# Mutating a minibinder against a Lactobacillus DUF2712 protein

The target is a DUF2712 domain-containing protein from Lactobacillus.

Target sequence: MKRKTLKSGLVAALGTAMLAVGTTGIASANNHSDSLFDFTLGRFQTSSFSAPRLKTDKSRSYAKVTEIGVGQAHIWTIRANGASIDTGSVDLGQGESAKIYNRAYEMYGRTNIELGVHARDWRAVRVHVRGLWSPDSV

Starting binder sequence: QSLNEFMPSLKRRLVKKELAEMDAARAAPGPGEDGVELNRRLWREYDERLEAAYEKGYKAMKARLAQ

Here is the predicted structure of the unmutated complex.
């Protein structure tokens, strides 16, 4: 069974490589592709929310403001069902980007989150904002 | 007291109250309403109430400052 022993060794190596490839592929399939947000932010800092997107790993979320009519946007994350995810928040002006801390994956595993946005400063007028965001950043 | 002092103070009071009410309401879903639908409704209602309260306070403070 000398040839079976050699083939078993190669099969074990191939099995390890397939497991490593599968593990790497699962890890590389995280949800870091950007999606557009385009809001008319409400008066008096009322909030706008994105559609839900899946959080798939422990990385921070990401947001970039590409256009804003005036001032800064205040941006955070929330679980789609409203449960706490220990979100951080950032204030972003036009052309600025940041990663946003949350514990959505640590607390719930794979779970849907949304981007929340309101004007950084109160205003009696609405403010247009456009940008990109992702649940995972790596 | 200026508008730039008053409006953030009003926000802090209203937000604290409304977030506590939203947390309590999450325990009482409507018939057939799932948690995502409930949360979406609660945020819509919260924003409507906050916008109305902010506008009322804004108009009242402007009137006081014009005196």
């Amino acid at each position: 069974m000398k040839r079976k022993t050699l083939k078993s060794g190669l099969v074990a190596a191939l099995g390890t490589a397939m497991l490593a490839v599968g593990t790497t592929g699962i890890a590389s399939a995280n949800n870091h592709s950007d999606s557009l947000f385009d809001f008319t932010l409400g008066r008096f800092q009322t909030s706008s929310f994105s559609a839900p997107r899946l959080k798939t790993d422990k990385s921070r979320s990401y947001a970039k403001v590409t256009e804003i009519g005036v001032g800064q946007a205040h941006i955070w994350t929330i679980r789609a069902n409203g449960a706490s995810i220990d979100t951080g928040s950032v204030d972003l002006g036009q052309g600025e980007s940041a990663k946003i801390y949350n514990r959505a994956y640590e607390m719930y595993g794979r779970t849907n989150i949304e981007l929340g946005v309101h004007a950084r400063d109160w205003r009696a007028v609405r403010v247009h904002v456009r940008g990109l965001w992702s649940p995972d950043s790596v | 007291q200026s508008l730039n002092e008053f409006m953030p103070s009003l926000k802090r009071r209203l937000v604290k109250k409304e977030l506590a009410e939203m947390d309590a309401a999450r325990a009482a879903p409507g018939p057939g309403e799932d948690g995502v639908e409930l949360n979406r409704r609660l945020w819509r209602e919260y924003d409507e109430r906050l916008e109305a309260a902010y506008e009322k306070g804004y108009k009242a403070m402007k009137a006081r400052l014009a005196q």

All structures and binding effects described here are computed predictions, not laboratory measurements.

## 1. K11G/Y54D

Together, K11G/Y54D appear to disfavor binding strongly in the prediction. In the parent, the starting design, K11 hydrogen-bonds to target Q45 and Y54 rests against target F44. The variant has no reliable pose. Losing the lysine side chain or putting a charge beside a phenyl ring could each be responsible.

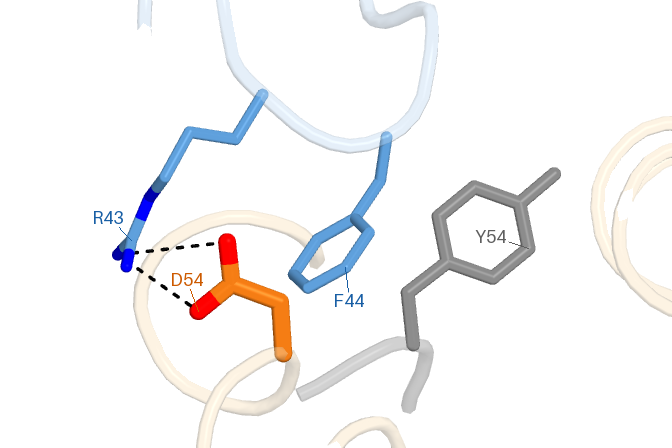
Y54D beside target R43 and F44, with the old side chain gray, the new one orange and target residues blue. Dashes in these pictures mark polar contacts in a single prediction; a bond that most other predictions lack is treated as absent in the text.

## 2. Y58V

The Y58V variant's predicted binding falls far below the parent's. Binder Y58 touches target F44, W122 and A124 at once. Valine is probably too short to span this hydrophobic patch, and the model cannot place the variant with confidence.

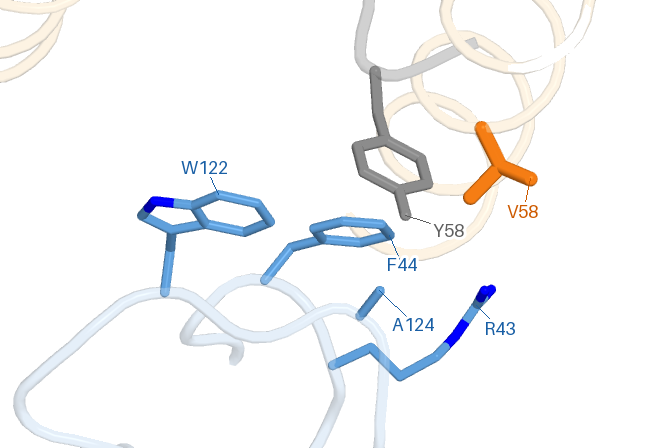
Y58V laid onto the parent's pose, near target F44, W122 and A124.

## 3. R26T/D47L

Given R26T/D47L, the model expects greatly diminished binding. Binder R26 lies against target G82, while D47 contacts target T46 and hydrogen-bonds to the backbone of target S47. Leucine's side chain cannot make that bond and threonine lacks arginine's reach. No dependable pose emerges, and either mutation may be the cause.

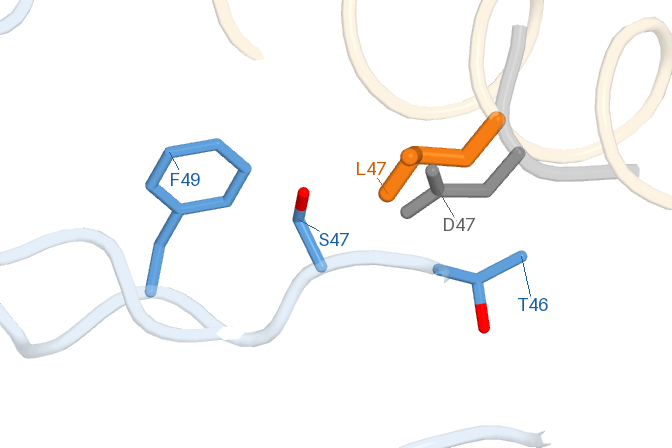
D47L laid onto the parent's pose, near target T46, S47 and F49.

## 4. M7Q/Y58E

The predicted result for M7Q/Y58E is a large loss. Binder M7, on the first helix, and Y58, on the second, both cover target F44 and W122. Polar replacements probably suit these rings poorly, and the binding mode becomes uncertain.

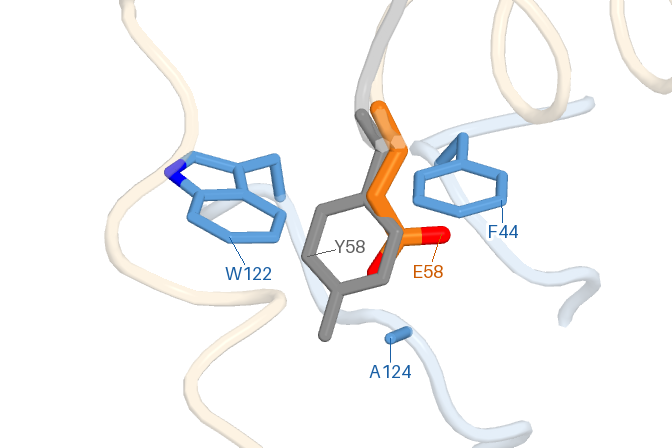
Y58E laid onto the parent's pose, near target F44, W122 and A124.

## 5. M7E/E51I

The binder bearing M7E/E51I is predicted to underperform the parent badly. Glutamate replaces the methionine that serves target F44 and W122, and isoleucine cannot keep E51's salt bridge to target R43. Both changes are plausible liabilities, and the resulting pose is unreliable.

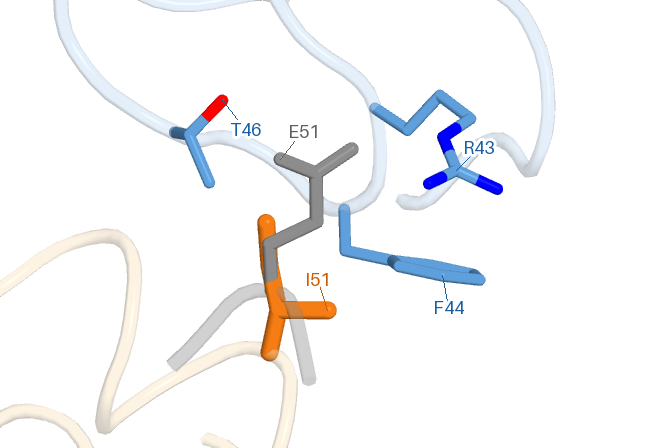
E51I near target R43, F44 and T46.

## 6. Y54W

Predicted affinity for the Y54W variant drops sharply. Tyrosine packs against target F44, whereas the tryptophan variant finds no convincing pose. Aromatic character is evidently not enough, and the larger, rigid indole may not fit.

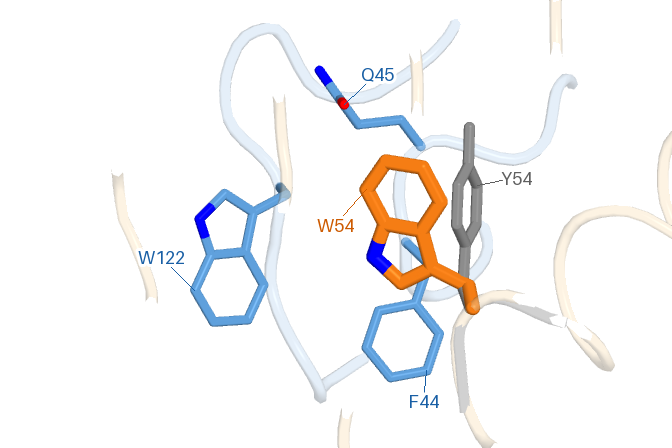
Y54W laid onto the parent's pose, near target F44, Q45 and W122.

## 7. E55S

Taken on its own, E55S appears binding-neutral in the model. The salt bridge from binder E55 to target R43 disappears, and serine only grazes target R43 and F44. That bridge seems dispensable, perhaps because binder E51 also pairs with the arginine. The parent is retained.

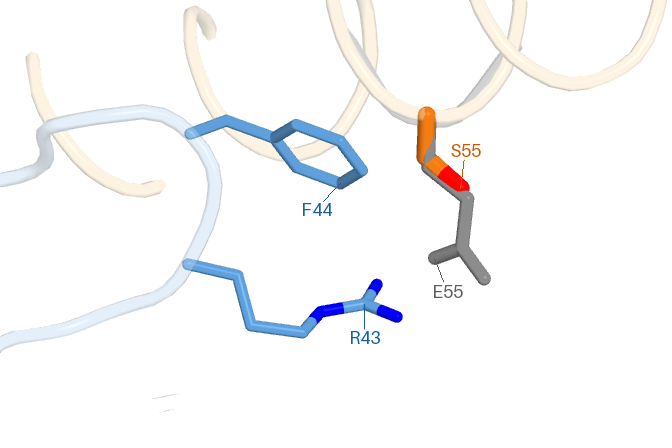
E55S beside target R43 and F44.

## 8. D34N/E55D

The D34N/E55D variant's predicted binding surpasses the parent's. Binder D55 keeps the salt bridge to target R43 and adds packing against target F44, although binder P8 loses contact with target W122. Position 34, in a binder loop, has no lasting target contact before or after. The shorter acid may fit more snugly, but its effect is not isolated. This variant becomes the parent.

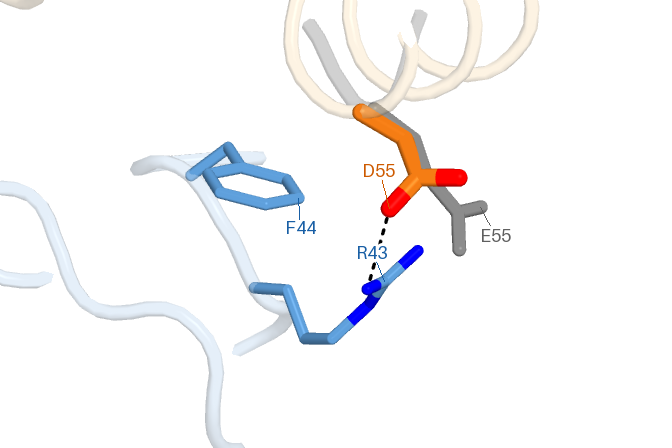
E55D beside target R43 and F44.

## 9. D47N/K56A

With D47N/K56A, the model expects improved binding. Binder N47 preserves the contact with target T46 and the hydrogen bond to the backbone of target S47, while position 56 stays clear of the target. Elsewhere, binder E51 gains packing on target R43, and Y54 a hydrogen bond to target Q45. A neutral amide may be easier to bury than a carboxylate, though K56A could also contribute. Both mutations are carried forward.

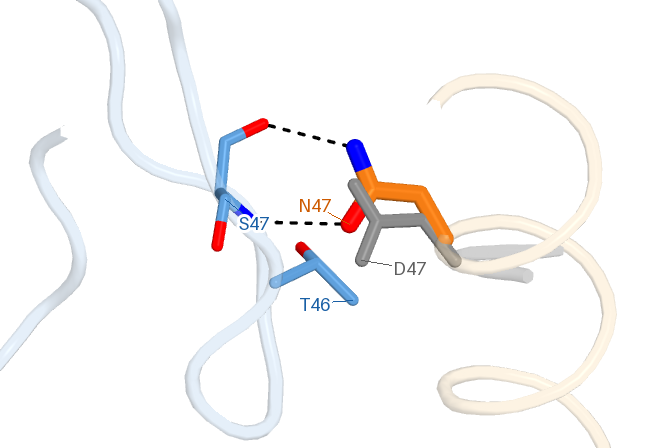
D47N beside target T46 and S47.

## 10. L3D/Y54K

The prediction for L3D/Y54K is a severe loss. In the parent, L3 leans on target W122, and Y54 engages target F44 and Q45. The variant has no trustworthy pose, plausibly because charged groups replace two side chains that covered aromatic surface.

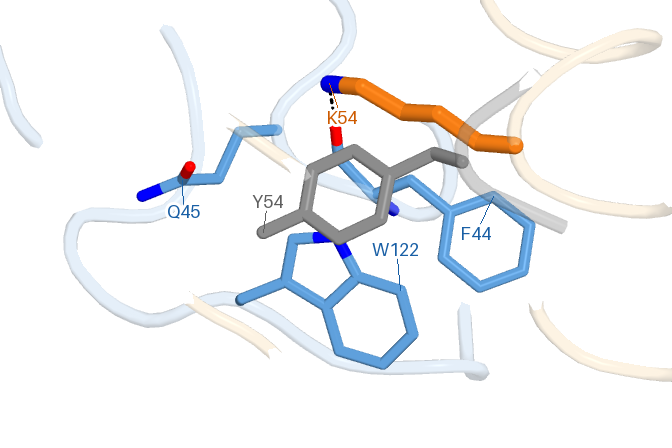
Y54K near target F44, Q45 and W122.

## 11. Y54M

The binder bearing Y54M is predicted to outperform the parent. Methionine gives up the hydrogen bond to target Q45 but still packs on target F44, and binder L50 now reaches target T46. A slim, flexible, nonpolar chain may let the helix settle better than a ring does, consistent with the tryptophan result. This variant is the new parent.

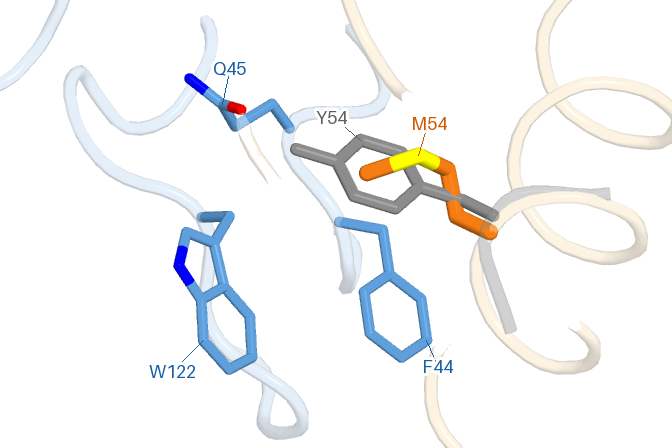
Y54M near target F44, Q45 and W122.

## 12. V36I/M54R

Predicted affinity for the V36I/M54R variant falls steeply, and no pose is well supported. Binder V36 had rested on target A80 and N81, and M54 on target F44. Isoleucine adds just one carbon, so the likelier cause is arginine, a third charged residue tried at position 54.

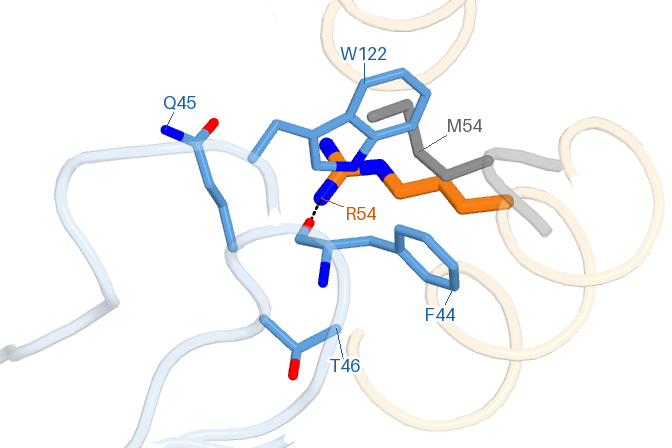
M54R near target F44, Q45, T46 and W122.

## 13. L3Y/K11E

As a pair, L3Y/K11E appear to disfavor binding in the model. Binder Y3 only brushes target W122, while E11 still lies against target Q45. Binder N4 loses its hydrogen bond to target W122, and M7 its contact with target F44. The first helix seems less well seated, though either mutation could be behind this.

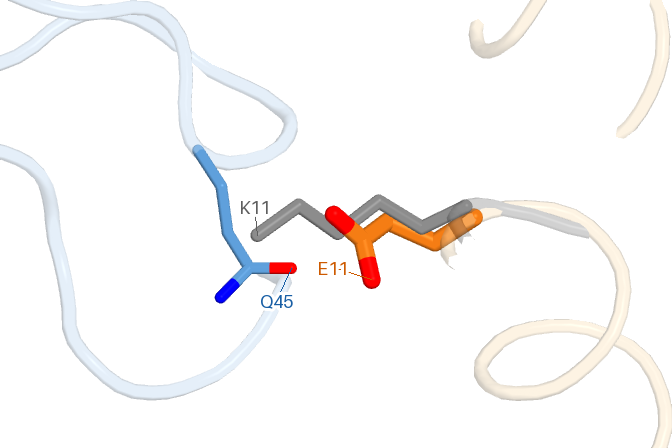
K11E beside target Q45, with the parent laid onto the new pose.

## 14. P8A/M54L

The P8A/M54L variant's predicted binding trails the parent's. Proline at binder position 8, which touches target W122 again in the current parent, gives way to an alanine with no stable contact. Binder N4's hydrogen bond to that tryptophan also goes, although K11 gains one to target Q45. Binder L54 still meets target F44. The thinner coverage of W122 may explain the loss, but leucine's branched shape could matter too.

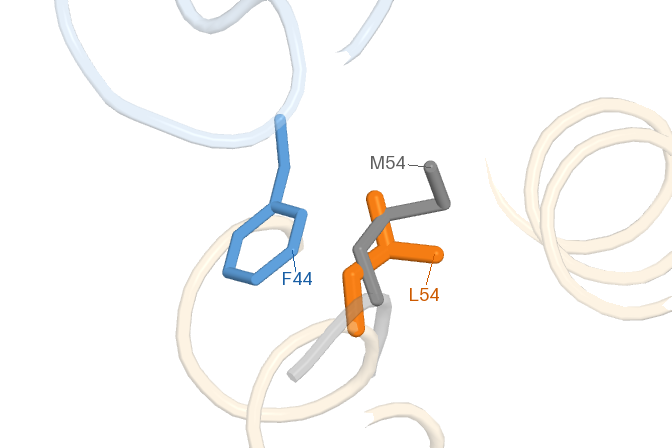
M54L beside target F44.

## 15. G35T

Given G35T, the model expects essentially unaltered binding. Glycine and threonine alike only skim target N81, and added packing between binder N47 and target S47 brings no evident benefit. The position seems peripheral, and the parent stays.

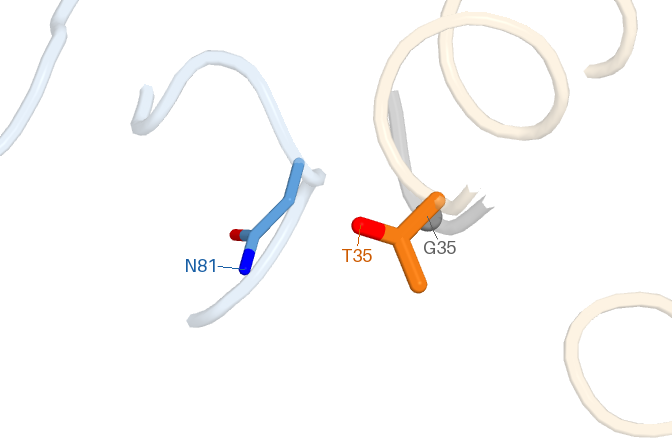
G35T beside target N81.

## 16. W43R/M54Y

The computed outcome for W43R/M54Y is a large loss. The binder's new arginine keeps tryptophan's contact with target F49 and adds a salt bridge to target E114. Binder Y54 still meets target F44, and K11 gains a hydrogen bond to target Q45. However, binder P8, R26 and N47 come away from target W122, G82 and T46, respectively. Undoing Y54M probably accounts for part of the decline, and arginine may be a poor substitute for a broad indole.

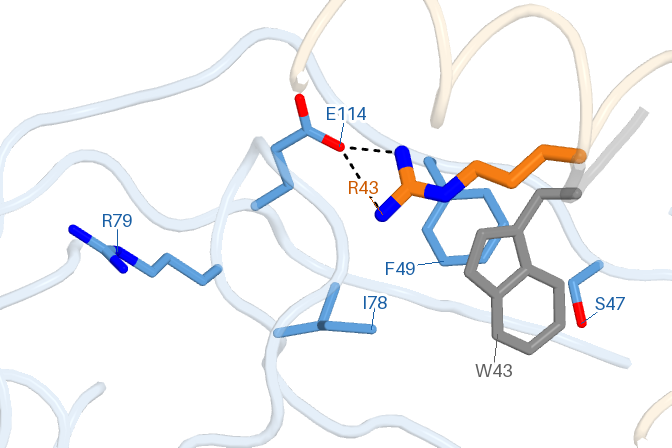
W43R near target S47, F49, I78, R79 and E114.

## 17. M7F/N47Y

The binder bearing M7F/N47Y is predicted to fare far worse than the parent. Binder F7 keeps target W122 but loses F44. Binder Y47 spreads over target T46, S47 and F49 without the backbone hydrogen bond.

The pose shifts: binder E51 gains contacts with target G42, R43 and R126, while binder N4 and P8 leave target W122 and K11 leaves target Q45. The bulkier rings may force a less favorable seating.

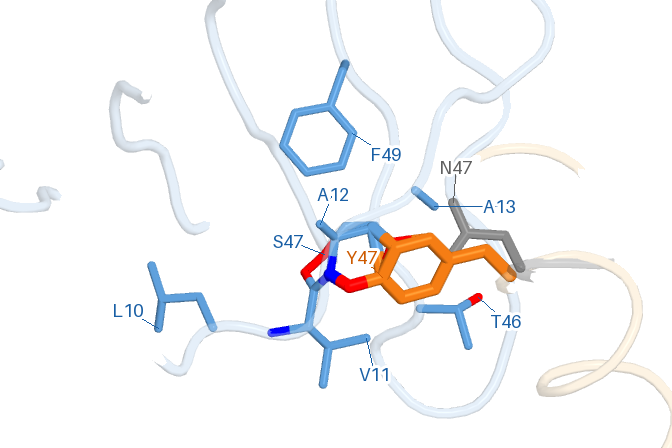
N47Y near target T46, S47 and F49, with the parent laid onto the new pose.

## 18. M7L/K11Y

Predicted affinity for the M7L/K11Y variant goes down substantially. Binder L7 reaches target W122 but no longer F44, while Y11 hydrogen-bonds to target Q45 and packs on both Q45 and W122. Binder E51, M54 and D55 gain packing, but L3, N4 and P8 all lose hold of target W122. The new contacts apparently cannot replace the original arrangement around that ring.

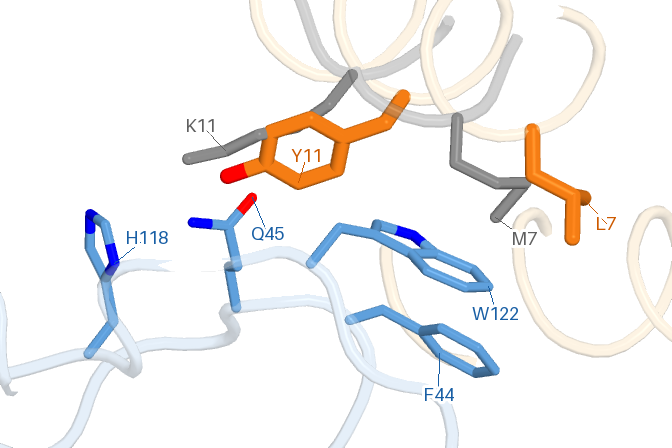
M7L/K11Y near target F44, Q45, H118 and W122.

## 19. V36I/E51D

Together, V36I/E51D appear binding-neutral in the prediction. Binder I36 retains target A80 but loses N81. Binder D51 preserves the packing and salt bridge with target R43, and D55 gains packing there. Tolerance of V36I here supports M54R as the main liability in variant 12. The parent is retained.

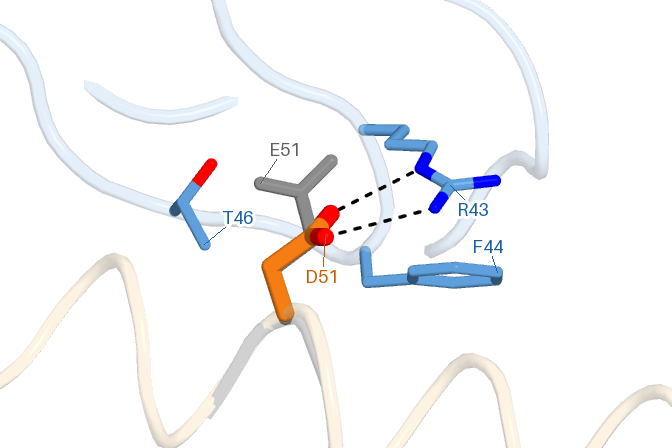
E51D near target R43, F44 and T46.

## The best design

Variant 11, carrying D34N/D47N/Y54M/E55D/K56A, is the best overall. It is predicted to bind far better than the starting design, with a confidently modelled interface.

Final binder sequence: QSLNEFMPSLKRRLVKKELAEMDAARAAPGPGENGVELNRRLWREYNERLEAAMDAGYKAMKARLAQ

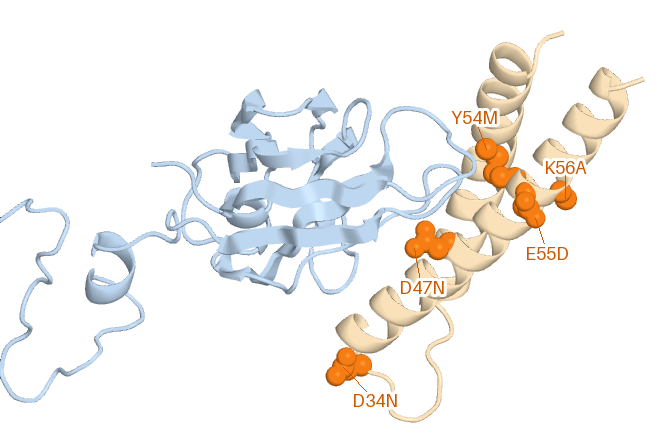
The final complex, with the target pale blue, the binder pale orange and side chains that differ from the start as orange spheres.

## What the target wants

The predictions favor close, largely nonpolar coverage of target F44 and W122. Binder M7 and Y58 touch both rings, while L3, P8 and a hydrogen bond from N4 surround W122, and K11 lies against neighboring Q45. Every variant that alters position 3, 7, 8, 11 or 58 fares worse, though only Y58V is tested alone. At binder position 54, methionine is preferred to tyrosine, and tryptophan is strongly disfavored.

Along the second helix, the favored design has a compact, polar N47 that hydrogen-bonds to the backbone of target S47, with W43 on target F49 and L50 on target T46. Acids at binder positions 51 and 55 pair with target R43. Either length of acid seems acceptable at 51, and the bridge from 55 is optional. Binder R26, V36 and N39 hold the target's A80–G82 loop, and R40 pairs with target E114, although N39, R40 and L50 are never varied.

The predictions weigh against charges at binder positions that cover the target's aromatic rings, and against bulky replacements at 7 and 47, though this evidence comes from paired mutations. They favor keeping the existing fit around F44 and W122 over adding contacts that disturb it.